# Designing a helical minibinder against methionine–tRNA ligase

This site on methionine–tRNA ligase from Eubacteriales poses a mixed chemical problem. A lysine-rich loop and a loop bearing acidic side chains lie alongside nonpolar patches and exposed backbone, so a binder must reconcile charge, shape and hydrogen bonding.

Target sequence: MTKTKNDSIITYNDYMKLNLRIGKIIECEEVKKSKKLLCFKVRIGNRTRQILSGIKGYYEMDELVGKQVLVLENIQPATMAGMQSEGVILSAEDSEGNLALLVPDKNVDTGAEVY

Starting binder: RIDFTKLTAEEFREAIRTGELSPAERFAYTFIFASYPGASKSTPEEREEIERDFEQVLREAEEAEQ

All structures and outcomes here are computational estimates, and none has been measured. Each variant is made from, and compared with, the best design so far, called the working design.

## Thr5Val/Thr30Val

What happens when two threonines become valines?

Result: Predicted binding is essentially unchanged, and the working design stays. Neither the opening loop's position 5 nor helix 2's position 30 holds steady contact with the target, before or after.

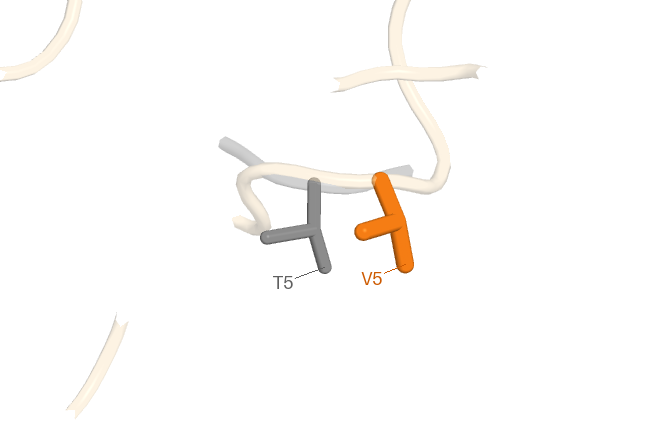
Thr5Val, with no target residue near enough to draw; close-ups show old side chains gray, new ones orange and target residues blue. Only one of the repeated predictions is pictured each time, with dashes for its possible hydrogen bonds; a bond that most other predictions lack is treated as absent in the text.

## Ala9Gly/Tyr36Lys/Glu49Tyr

How does the binder take a glycine, a lysine and a tyrosine?

Result: Predicted affinity falls sharply, with no reliable placement on the target. Binder Tyr36 had packed against target Lys36, Leu37, Gly54 and Met80, while binder Glu49 hydrogen-bonded to target Ser34 and the Lys35 backbone. Trading these away probably suits a positive loop poorly.

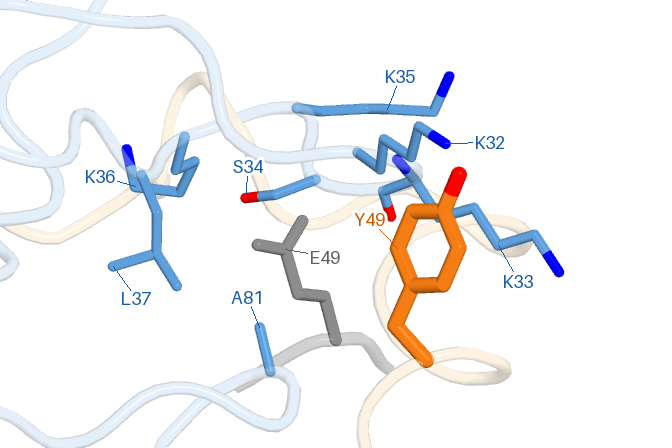
Glu49Tyr, overlaid on the earlier pose, by target Lys33, Ser34, Lys35 and Lys36.

## Pro37Leu/Glu49Gln/Ile50Phe/Val57Tyr

What comes of changing the loop proline and three helix 3 residues?

Result: The predicted loss is large, and the complex becomes uncertain. Binder Pro37 had rested on target Gly54, Ile55 and Leu99, and binder Ile50 on target Lys36. Bulkier replacements may not fit, though no single swap can be blamed.

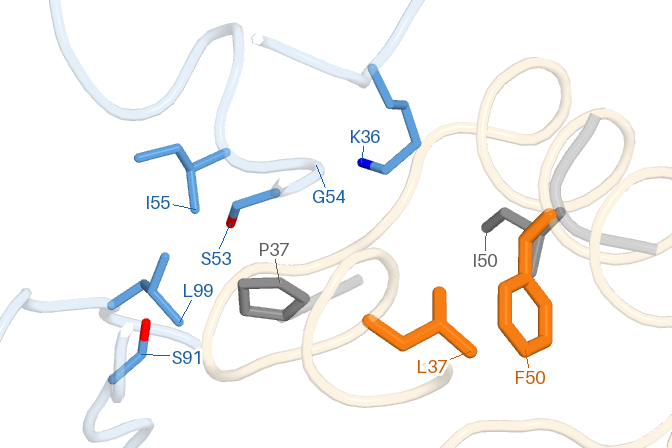
Pro37Leu and Ile50Phe, overlaid on the earlier pose, near target Lys36, Ile55 and Leu99.

## Arg17Phe/Phe31Tyr/Ile32Phe

What do these aromatic swaps in helices 1 and 2 do?

Result: They are predicted to be harmless but no real help, and are not kept. Binder Tyr31 covers target Ala78 and Met80 as phenylalanine did. The new Phe17 and Phe32 reach target Asn6 and Met80 respectively, but contacts lost elsewhere may offset this.

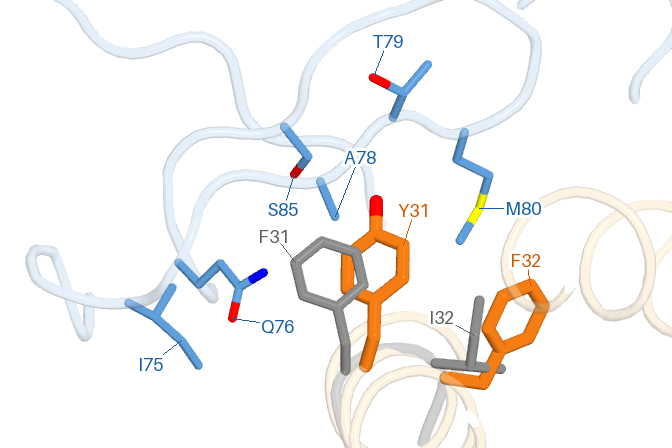
Phe31Tyr and Ile32Phe beside target Ala78 and Met80.

## Ala34Leu/Glu46Arg/Val57Thr/Glu60Met

How does one swap in helix 2 fare with three in helix 3?

Result: Predicted binding is greatly reduced, with no dependable pose. Binder Glu46 had lain against target Lys35 and Lys36, where arginine could be repelled. Methionine also cannot make binder Glu60's side-chain hydrogen bonds to target Thr79.

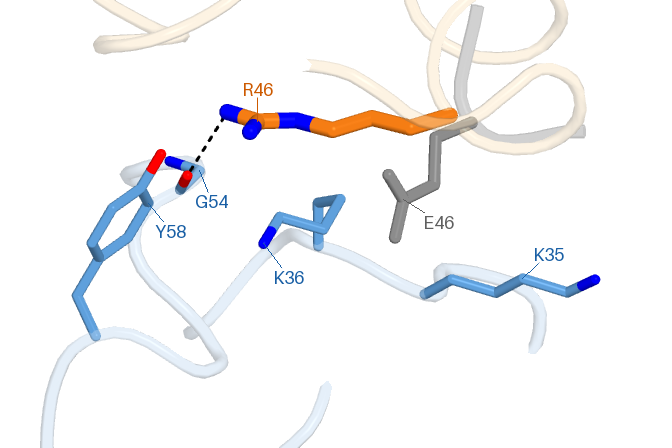
Glu46Arg near target Lys35 and Lys36.

## Ser35Phe/Pro37Gln/Lys41Arg/Glu46Asp

What follows from reworking the loop after helix 2 and its flanks?

Result: Predicted affinity is far lower, and the binder's position is unresolved. Binder Ser35 had bonded backbone to backbone with target Gly54. A bulky ring there, plus the loss of the nearby proline, may disturb that close approach.

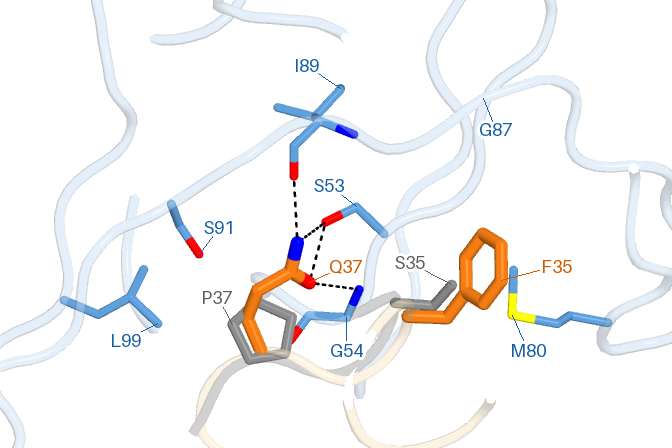
Pro37Gln and Ser35Phe near target Gly54, Met80 and Leu99.

## Phe27Arg/Tyr36Glu/Glu46Leu

What if two rings become charged and an acid becomes nonpolar?

Result: The set is predicted to be very harmful, leaving no convincing complex. Binder Phe27 had covered target Gln76 and Ala78. Charged chains probably replace its flat surface, and that of binder Tyr36, poorly, while Leu46 offers the target's lysines no countercharge.

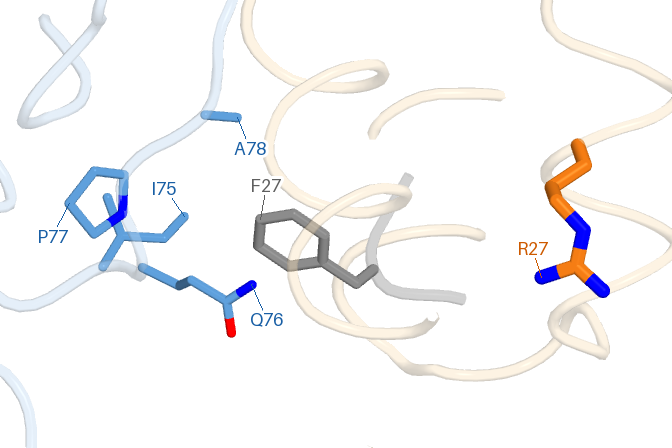
Phe27Arg, overlaid on the earlier pose, by target Gln76 and Ala78.

## Ala34Lys/Pro37Gln/Glu49Asp/Ile50Phe

How do these swaps across helix 2, the loop and helix 3 fare?

Result: Predicted affinity drops steeply, and no trustworthy pose emerges. Lys34 puts charge where alanine met the target's nonpolar Val88. Binder Asp49 keeps its charge but may be too short to reach target Ser34.

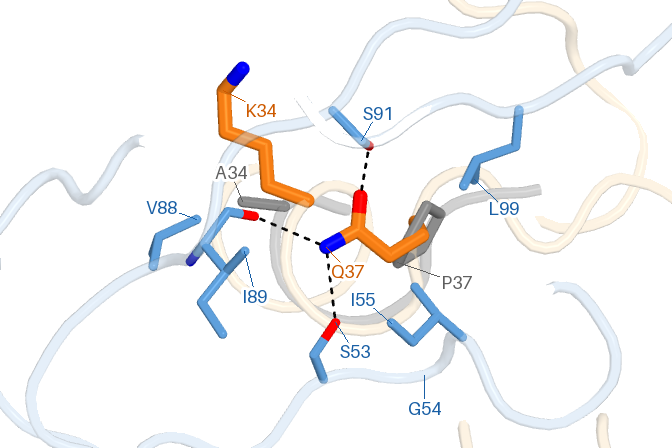
Pro37Gln and Ala34Lys near target Ile55, Val88 and Leu99.

## Gly19Ser/Lys41Arg

What do two swaps in the binder's loops bring?

Result: Predicted binding is improved, and this becomes the working design. Binder Lys41 only grazed the target, whereas arginine, with its broad hydrogen-bond-donating tip, bonds to the target's Glu96 backbone and packs on Gly97. That likely outweighs some lost helix 3 contacts, although Ser19, which makes no steady contact, could contribute.

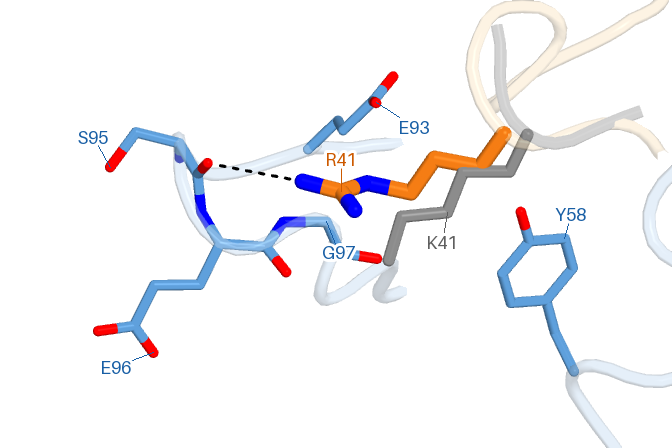
Lys41Arg beside target Glu93, Glu96 and Gly97.

## Ala9Tyr/Arg41Met/Glu45Pro/Glu49Gln

What happens when three charges go and helix 1 gains a tyrosine?

Result: A large predicted loss follows. Binder Met41 loses arginine's hydrogen bond, and Pro45 gives up a salt bridge to target Lys35. Binder Gln49 still bonds to the backbone of the target's lysine loop, but without a complementary charge.

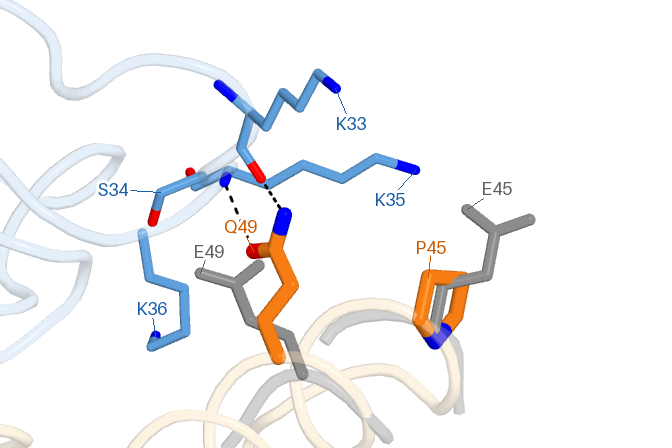
Glu49Gln and Glu45Pro along target Lys33, Ser34, Lys35 and Lys36.

## Phe27Trp/Ser42Val/Glu49Met

How does the binder respond to three nonpolar replacements?

Result: Predicted affinity is much lower. Binder Trp27 keeps the packing on target Gln76 and Ala78, and Val42 gains some on target Lys36. Binder Met49, however, merely brushes the target, making glutamate's lost hydrogen bonds the likeliest cause.

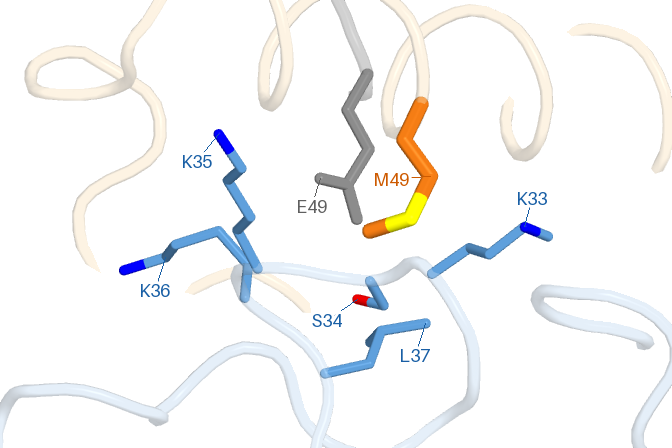
Glu49Met near target Lys33, Ser34 and Lys35.

## Asp3Gln/Ala34Leu/Ser40Gly

What comes of two loop swaps and a leucine in helix 2?

Result: Predicted affinity rises, and all three swaps join the working design. Binder Leu34 meets target Val88 as alanine did, plausibly with more nonpolar surface, while Gln3 and Gly40 make no lasting contact. The earlier loss involving Leu34 therefore probably came from its companion swaps.

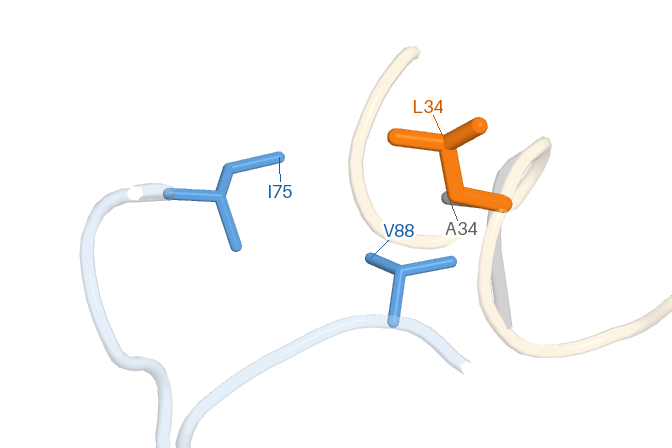
Ala34Leu beside target Ile75 and Val88.

## Lys6Glu/Glu45Asp/Arg47Lys/Glu55Asp

What is the effect of exchanging charged residues for other charged residues?

Result: This is a predicted gain, giving a new working design. Binder Asp45 lies against target Lys35 as glutamate did, and the other three make no steady contact. Binder Arg17 gains a hydrogen bond to target Ser8, but the contacts do not clearly explain the improvement.

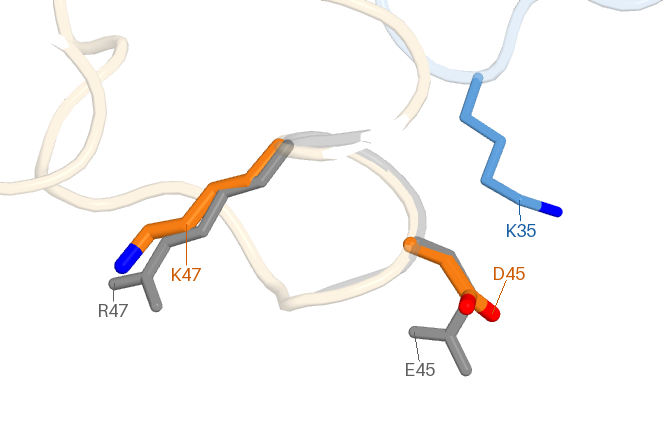
Glu45Asp and Arg47Lys, with target Lys35.

## Ala9Leu/Pro37Ala

What if helix 1 gains a leucine and the loop proline becomes alanine?

Result: Predicted binding is strongly reduced. Binder Leu9 packs on target Glu93, and Ala37 makes backbone hydrogen bonds to target Lys36 and Gly54 but leaves Leu99. Binder Tyr36 also loses target Gly54, hinting that proline helps shape the loop.

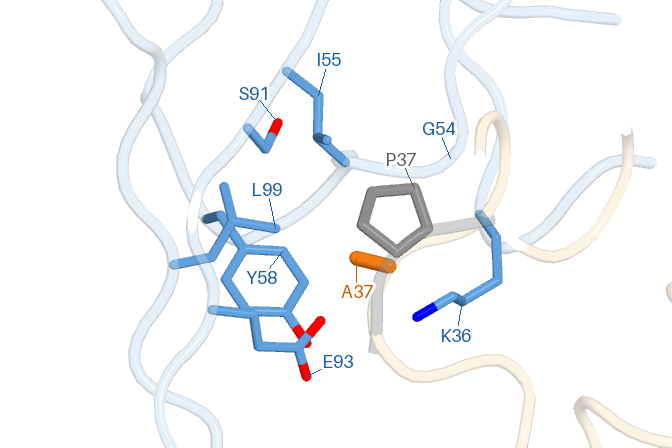
Pro37Ala among target Lys36, Gly54, Ile55, Tyr58 and Leu99.

## Tyr36Phe/Asp53Leu

How does the binder fare without a hydroxyl and a carboxylate?

Result: The pair is predicted to be severely harmful, and the binding pose becomes unreliable. Binder Tyr36 and Asp53 both packed on target Met80. Their polar groups may matter, but those packing contacts do not show why, or which matters more.

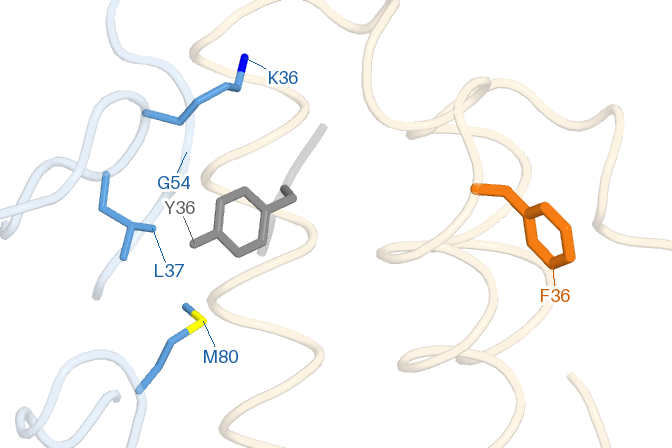
Tyr36Phe, overlaid on the earlier pose, among target Lys36, Leu37, Gly54 and Met80.

## Ala9Glu/Glu14Gln/Ser42Glu/Val57Leu

What do two added glutamates, a glutamine and a leucine do?

Result: Predicted affinity falls a long way. Binder Leu57 gains packing on target Met80, but Glu9 sits close to target Glu93, where like charges may repel. Binder Glu42 only skims target Lys36, and Gln14 loses a faint contact with target Lys5.

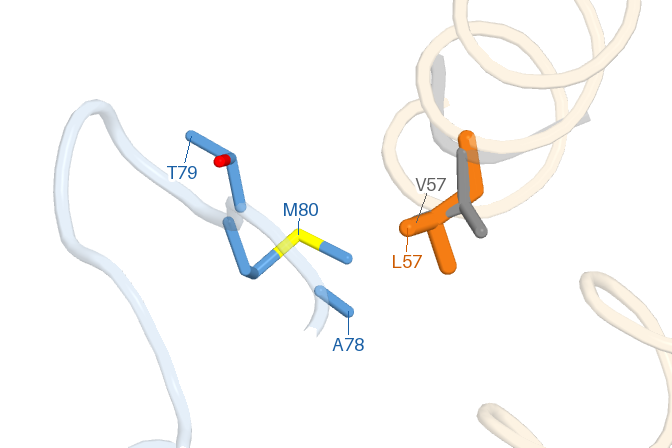
Val57Leu near target Ala78, Thr79 and Met80.

## The resulting design

The best design carries Gly19Ser/Lys41Arg, Asp3Gln/Ala34Leu/Ser40Gly and Lys6Glu/Glu45Asp/Arg47Lys/Glu55Asp. Its predicted affinity is far higher than the starting binder's, and its interface is confidently modelled.

Final binder: RIQFTELTAEEFREAIRTSELSPAERFAYTFIFLSYPGAGRSTPDEKEEIERDFDQVLREAEEAEQ

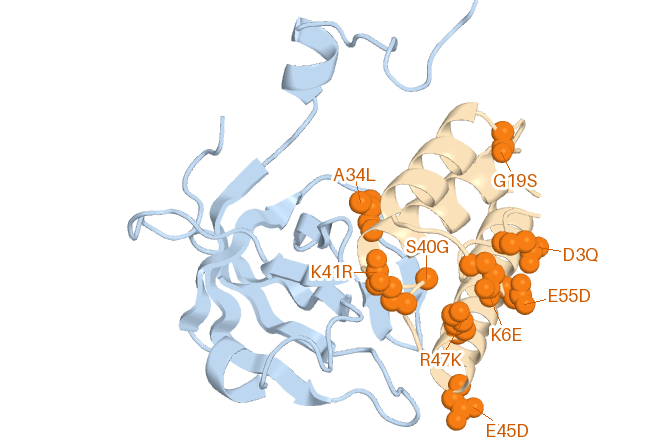
The final complex, with the target pale blue, the binder pale orange and side chains that differ from the start as orange spheres.

## What this target wants

Because swaps always came in groups, preferences at single positions are inferences. The predictions favor aromatic rings at binder positions 27 and 31, over the target's Gln76, Ala78 and Met80 patch, and leucine at 34 against target Val88. They favor keeping the binder's Ser35, Tyr36 and Pro37, which bond to target Gly54 and pack against Leu37, Met80, Ile55 and Leu99.

Charge is best matched locally. Binder Asp45, Glu46 and Glu49 face the target's lysine loop, while binder Arg41 forms a salt bridge with target Glu93 in the final model. Binder Asp53, on target Met80, is also worth keeping.

The predictions argue against replacing binder Tyr36, Pro37, Glu46 or Glu49, even conservatively, and for leaving Ala9 and Val57 alone, since every variant altering any of these fared far worse. Avoid placing like charges together or trading matched polar groups for extra nonpolar bulk.